Nanobody variants against a cupredoxin family copper-binding protein

The site on this cupredoxin family copper-binding protein posed a problem of mixed chemistry. Its strands and loops carried a few nonpolar side chains among many polar and charged ones, and a binder covering such a surface has to make up for the water it strips from those groups. The binder was a 120-residue nanobody, and a script chose the changes, applying them each time to the working design, the best one so far. All structures were computed, and effects on binding were estimated from those models rather than measured.

Target sequence: MDAAAHAAAHGVFTQTEPAQTRTAEAPAVAIPVAAAQTMVSIDNFTFGPAEITVAPGTTVTWVNNDDIPHTVVATDKSFKSKVLDTEGAFSYTFTSVGEFQYFCSLHPHMTGMVRVKVP

Starting nanobody: EVQLVESGGGVVQPGGSLRLSCAASGFTFSISTMYWYRQAAGIERELIASIDSGGKTSYVDSVKGRFTISRDNSENTMYLQMNSLRAEDTGLYYCAALLPEEPGYDRFYWGQGTLVTVSS

Computed backbone of the complex, before any changes:
């Protein structure tokens, strides 16, 4: 499912800063701008949504809503969760443009894709 | 025991404002990422706003400019200021927290929700 099908009701956060984050704070330390948060549910042996497109800097969080343990493992080995029991979660921040296929190592035909594209 | 308790929901007319609170206990609030979700009838729960441990925020497009997430680490409380409310904002609003437990594993916690009804 590509982004055009979800244009009206996005769960993907945009990079547009809300008024509160525009306020100058103190910073001597360069803190990376927090990107949009995107959630992927693991349920009934399925990643939902199975394919998402996000901007660089987006943190994606997987939450296991299934009553069976699952994992989130990148095919290129760039990220790997521990075993996630029910309500266990894993987050990863995608900084590089590209396509990142992943799967559950306990159920290898459970697959998903994160596409990282400049808007 | 981790608890997230939402409050501040209610009935409001279009164009009105509400402020939701999420009181947290049982974990180190200051290192968490906190979230507001909402769920309209018949629809999956959707993430609408987040605030990380450093105070950086993100919003979905439909609430930008109208909603403001904030946190007070000294009170272990997150807030959602909702202005310019619309009928489509009606739904059950959930607080959620993501807490690092160990490398490669976080724990996600849900509140029980507070109802917001926007009706004329």
């Amino acid at each position: 499912m590509d982004a055009a099908a979800h244009a009206a009701a996005h769960g993907v956060f945009t990079q547009t800063e809300p008024a509160q984050t525009r306020t100058a704070e103190a910073p001597a330390v360069a803190i990376p701008v927090a990107a949009a948060q995107t959630m992927v549910s693991i349920d009934n042996f399925t990643f939902g949504p199975a394919e998402i497109t996000v901007a660089p800097g987006t943190t994606v969080t997987w939450v296991n809503n299934d009553d069976i343990p699952h994992t989130v493992v990148a095919t290129d080995k760039s990220f790997k969760s521990k075993v996630l029991d029910t309500e266990g979660a894993f987050s990863y921040t995608f900084t590089s443009v590209g396509e990142f296929q992943y799967f559950c190592s306990l159920h290898p035909h459970m697959t998903g894709m994160v596409r990282v594209k400049v808007p | 025991e981790v608890q997230l308790v939402e409050s501040g929901g209610g009935v409001v007319q279009p164009g009105g404002s509400l402020r939701l609170s999420c009181a947290a206990s049982g974990f180190t609030f200051s290192i968490s990422t906190m979230y507001w979700y909402r769920q309209a009838a018949g629809i999956e729960r959707e993430l609408i706003a987040s605030i990380d441990s450093g105070g950086k925020t993100s919003y979905v497009d439909s609430v930008k400019g109208r909603f403001t997430i904030s946190r007070d680490n000294s009170e272990n409380t997150m807030y959602l200021q909702m202005n310019s409310l619309r009928a489509e904002d009606t739904g059950l609003y959930y607080c959620a927290a993501l807490l690092p437990e160990e490398p490669g594993y976080d724990r996600f916690y849900w509140g029980q929700g507070t109802l917001v009804t926007v009706s004329s």

Residues are numbered sequentially along each chain, not by an antibody scheme. The starting nanobody met the target mainly through its third binding loop, CDR3.

The first design, F108R, came out behind in the prediction. Binder Phe108 had rested against target Met39 and Val63 while its backbone hydrogen-bonded to that of Glu87. With arginine the model found no reliable pose, which suggested that this version of the loop depended on the ring's packing.

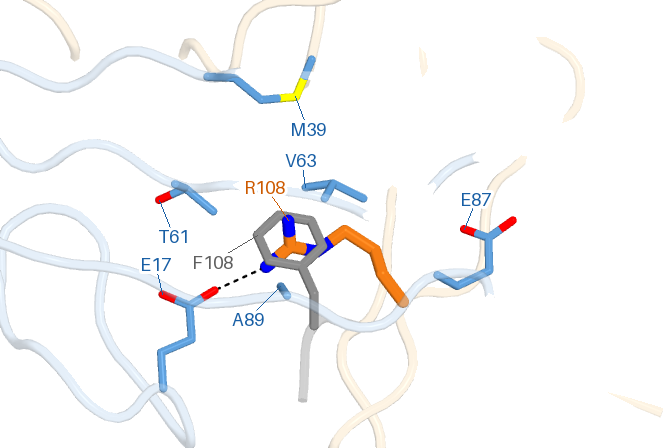
F108R, with the old side chain in gray, the new one in orange, and target residues including Met39, Val63 and Glu87 in blue. The close-ups each come from a single predicted structure, whose polar contacts are dashed; the description keeps to bonds found in a majority of the models.

With Y35N and G104E together, predicted affinity decreased. Binder Tyr35, in CDR1, had only grazed target Gln37 and Thr61, while Gly104 in CDR3 had shared a backbone hydrogen bond with target Lys82. The variant could not be placed with confidence, and neither change could be blamed separately.

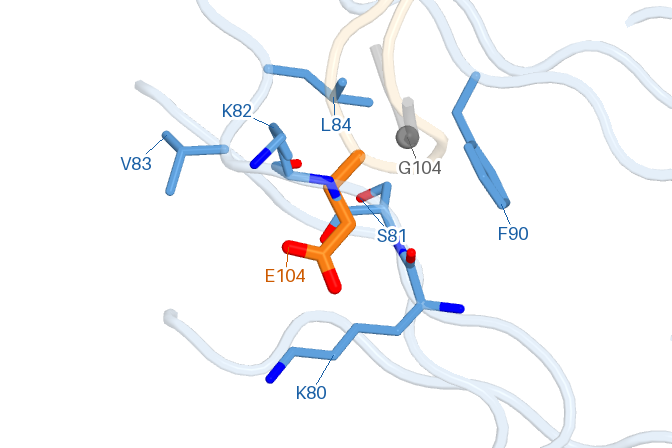
G104E laid onto the earlier pose, near target Lys82, Leu84 and Phe90.

G104R alone was expected to give a weaker binder. No dependable complex emerged. Glycine has no side chain and allows unusual backbone angles, and either property may have helped the loop reach the backbone of target Lys82.

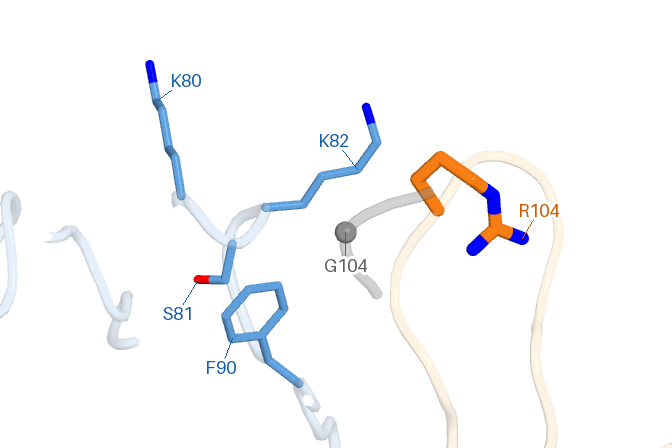
G104R laid onto the earlier pose, near target Lys80, Ser81, Lys82 and Phe90.

K56R with D106G made the modelled interaction stronger, and this became the working design. In CDR2, Lys56 had lacked a steady contact, whereas Arg56 lay against target Ala34 and hydrogen-bonded to the backbone of Ala35. In CDR3, Gly106 kept the backbone bond to target Ala89 but gave up the aspartate's packing there and its bonds to Ser91.

The pose shifted as well. Binder Gly104 switched its backbone bond from target Lys82 to Ser91, and binder Tyr105 gained a bond to the Lys82 backbone and contact with Phe90. Binder Leu98 and Glu102 lost their packing against target Thr61 and Lys82, respectively. Removing the aspartate may have let the loop pair more closely with the target strand, but neither change was tested alone.

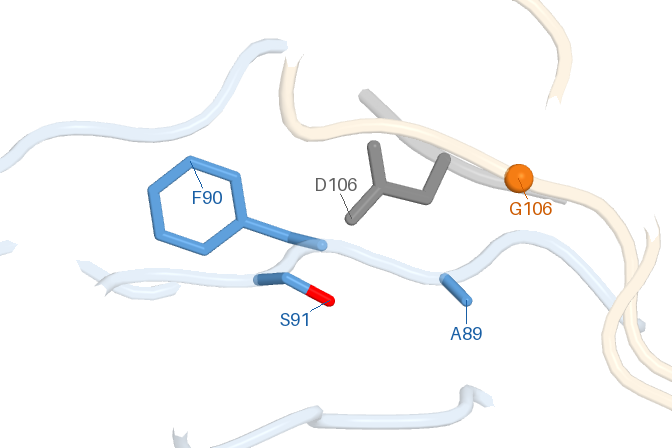
D106G beside target Ala89, Phe90 and Ser91.

On this background, F108R came out far ahead in the prediction and was carried forward. Arg108 lost the contact with target Met39 but kept Val63 and the backbone bond to Glu87. It added a hydrogen bond to target Asn65, along with packing and a salt bridge to Glu87. As the pose adjusted, framework Trp110 also packed against and hydrogen-bonded to target Glu87, although framework Glu44 came near the like charge of target Asp43. Since the same change had fallen behind earlier, arginine probably needed the rearranged loop to reach its polar partners.

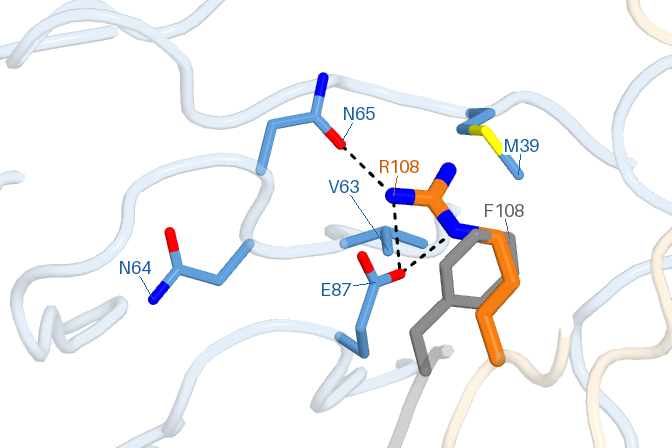
F108R among target Met39, Val63, Asn65 and Glu87.

Predicted affinity fell sharply with G104N. Gly104 had been paired with the backbone of target Ser91, and the variant had no trustworthy pose. A neutral replacement had now fared poorly alongside the charged ones, pointing to size or backbone shape more than charge.

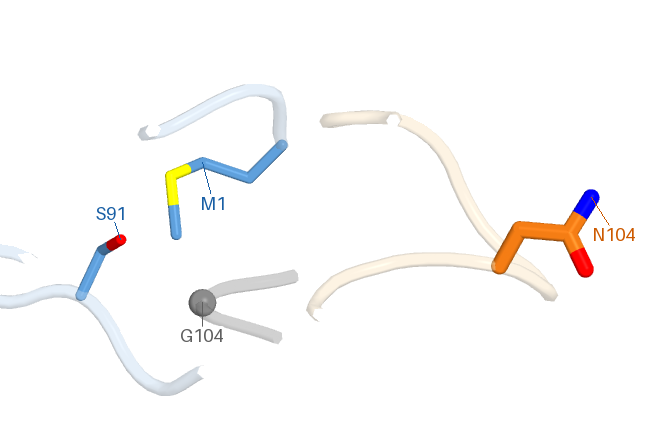
G104N laid onto the earlier pose, near target Met1 and Ser91.

G54Y left predicted affinity about level and was not kept. Gly54 in CDR2 had had no regular partner, while the tyrosine lay against target Ala34 in a different pose. The added contact brought no evident net benefit.

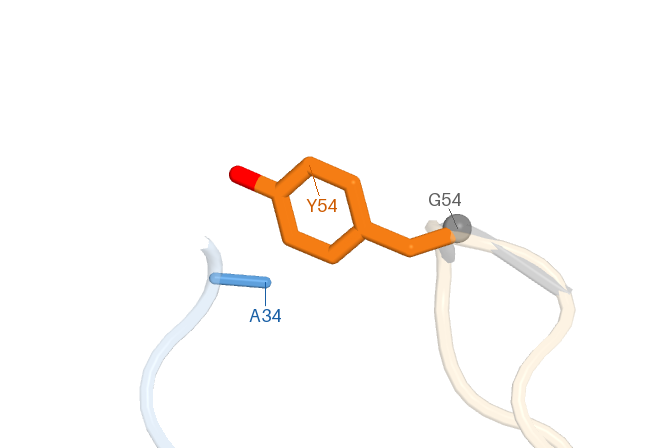
G54Y near target Ala34, with the old binder laid onto the new pose.

The design with T57Y and Y105F was much less likely to bind, by the model. Thr57 in CDR2 had made no lasting contact, but Tyr105 had nestled against target Ser81, Lys82, Leu84 and Phe90 and bonded to the Lys82 backbone. Phenylalanine keeps the ring and lacks the hydroxyl, so a lost hydrogen bond might explain why no pose was convincing. The new bulk at position 57 could also have contributed.

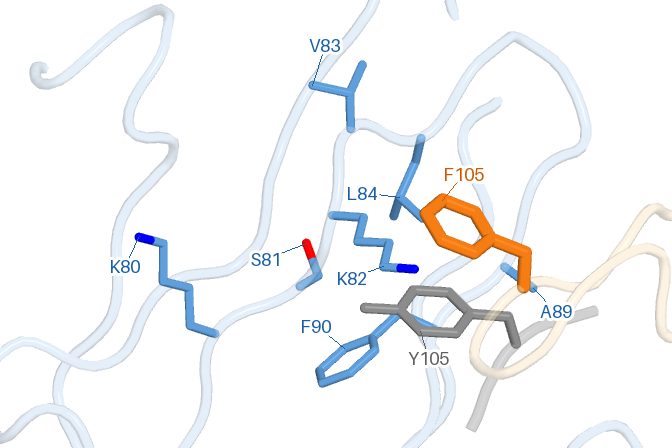
Y105F laid onto the earlier pose, among target Ser81, Lys82, Leu84 and Phe90.

S58V with P103G made the modelled interaction far weaker. Neither Ser58 in CDR2 nor Pro103 in CDR3 had touched the target consistently, so contacts did not explain the loss of a clear pose. Trading rigid proline for flexible glycine may have loosened the loop.

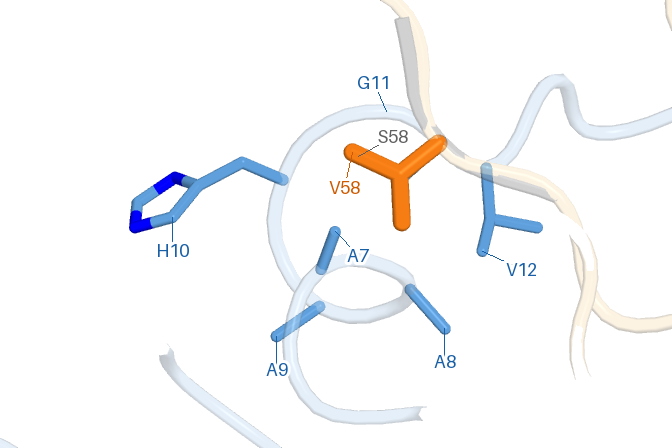
S58V laid onto the earlier pose, near target Ala7 through Val12.

T33N and R108L together came out behind in the prediction. The pose moved, and Asn33 in CDR1 gained a hydrogen bond to target Gln37 where threonine had had no steady partner. Leu108 preserved the packing against target Val63 and Glu87 and the backbone bond, but lost the salt bridge and the bond to Asn65. Those polar losses plausibly outweighed the gain.

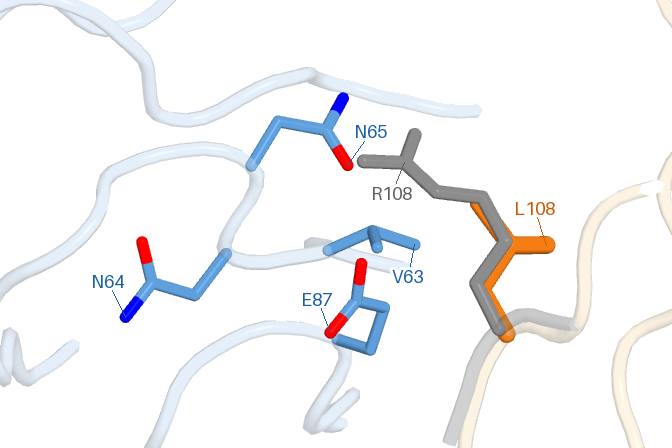
R108L beside target Val63, Asn64, Asn65 and Glu87.

E101I with R108P was expected to give a much weaker binder. Glu101 in CDR3 had had no stable contact, whereas Arg108 had held target Val63, Asn65 and Glu87. The model could not settle on a complex. Proline lacks both arginine's charge and a backbone NH, making it the likelier cause.

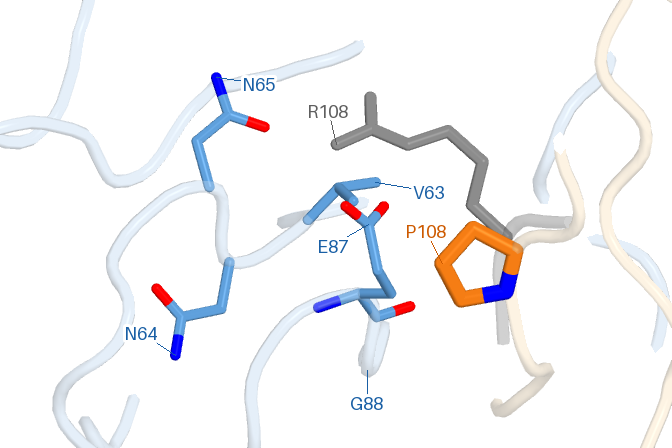
R108P laid onto the earlier pose, near target Val63, Asn65 and Glu87.

For L98I with R107Y, predicted affinity decreased greatly. In CDR3, Leu98 had only brushed target Thr61 and Ala89, while Arg107 had bonded to the backbone of target Thr86 and leaned on Glu87. The variant's placement was uncertain. A stiff, neutral ring may have suited that acidic loop poorly, though the two changes were not separated.

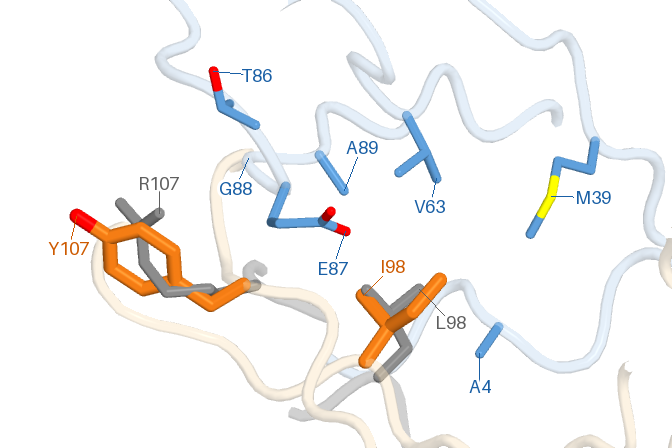
R107Y and L98I laid onto the earlier pose, near target Val63, Thr86, Glu87 and Ala89.

The combination of S32R and L98Y fell far behind in the prediction. Ser32 in CDR1 had made no steady contact, and Leu98 only glancing ones. Tyrosine may have been too large at position 98, but without a credible pose the cause stayed open.

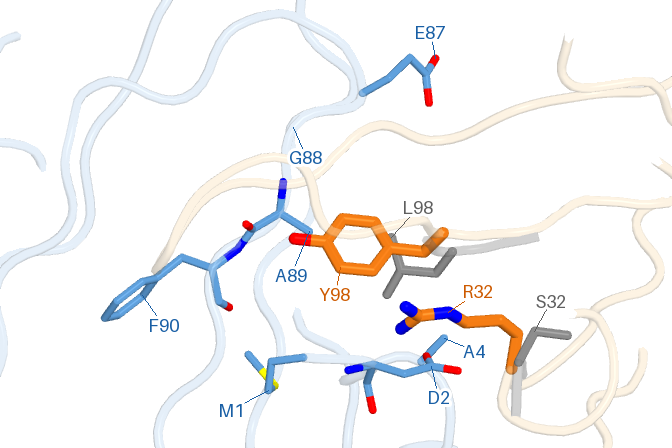
L98Y and S32R laid onto the earlier pose, near target Asp2, Glu87, Ala89 and Phe90.

P103N alone made binding much less likely, by the model. Pro103 had no persistent target contact to lose, yet the variant could not be positioned reliably. Together with the earlier glycine variant, this suggested that proline shaped the loop for the contacting residues that followed it.

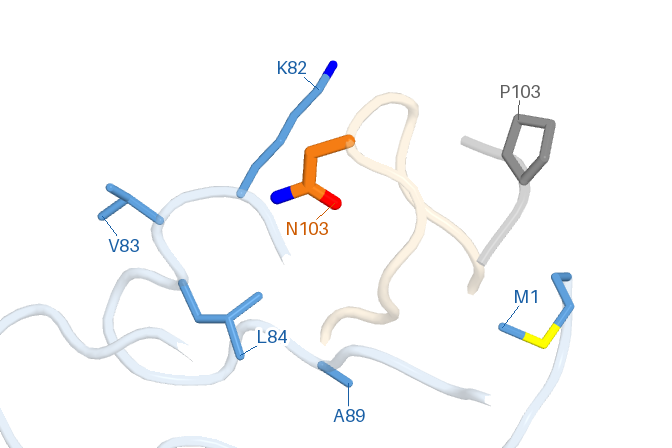
P103N laid onto the earlier pose, near target Lys82, Val83 and Leu84.

The modelled interaction became much weaker with P100G and G104Y. Pro100 in CDR3 had had no regular partner, while Gly104 had bonded to the backbone of target Ser91. No firm pose resulted, as with every other replacement of Gly104, although losing the proline may have mattered too.

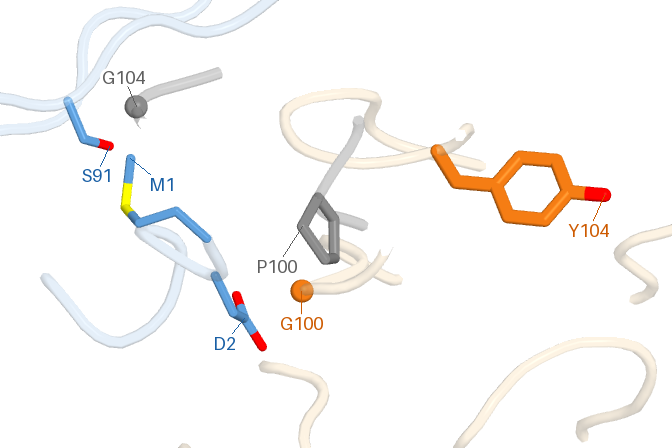
G104Y and P100G laid onto the earlier pose, near target Met1, Asp2 and Ser91.

With I31A and L98I, predicted affinity increased, and both changes entered the working design. Position 31 in CDR1 made no steady contact before or after. In a shifted pose, Ile98 lightly touched target Met39 and Val63 as well as Thr61 and Ala89. Isoleucine may have fitted the strand surface better, but such faint contacts could not assign the credit. The result did cast more suspicion on R107Y in the earlier design containing L98I.

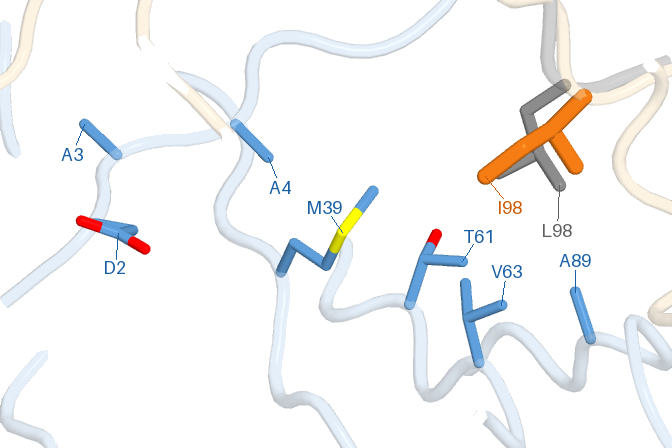
L98I beside target Met39, Thr61, Val63 and Ala89.

That design was the best overall. It carried I31A, K56R, L98I, D106G and F108R, had a confidently modelled interface, and was expected to be a far stronger binder than the start.

Final nanobody: EVQLVESGGGVVQPGGSLRLSCAASGFTFSASTMYWYRQAAGIERELIASIDSGGRTSYVDSVKGRFTISRDNSENTMYLQMNSLRAEDTGLYYCAAILPEEPGYGRRYWGQGTLVTVSS

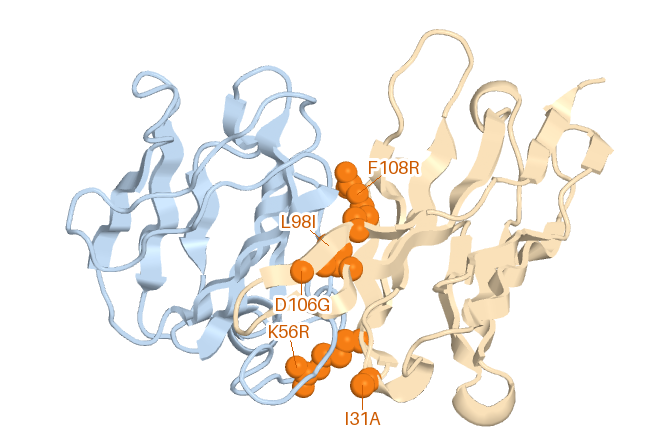
The final complex, with the target in pale blue, the binder in pale orange, and side chains that differ from the start as orange spheres.

The predictions favored an interface carried by binder residues 104 to 108, with backbone hydrogen bonds from Gly104, Gly106 and Arg108 to target Ser91, Ala89 and Glu87, respectively. Position 105 suited an aromatic ring able to hydrogen-bond, lying against target Leu84 and Phe90 and reaching the Lys82 backbone. Binder Arg107, Arg108 and Trp110 gathered around target Glu87, though arginine at 108 was favored only once Arg56 and Gly106 were present. Around this core in the final model, binder Tyr35 rested on target Met39, and binder Arg56 and Glu102 formed salt bridges with target Glu17 and Lys82.

The predictions argued against any side chain at position 104 and against replacing Pro103, despite its lack of steady contacts. Less certainly, because the evidence came from paired changes, they disfavored removing the Tyr105 hydroxyl, placing tyrosine at 98 or 107, and exchanging Arg108 for leucine or proline.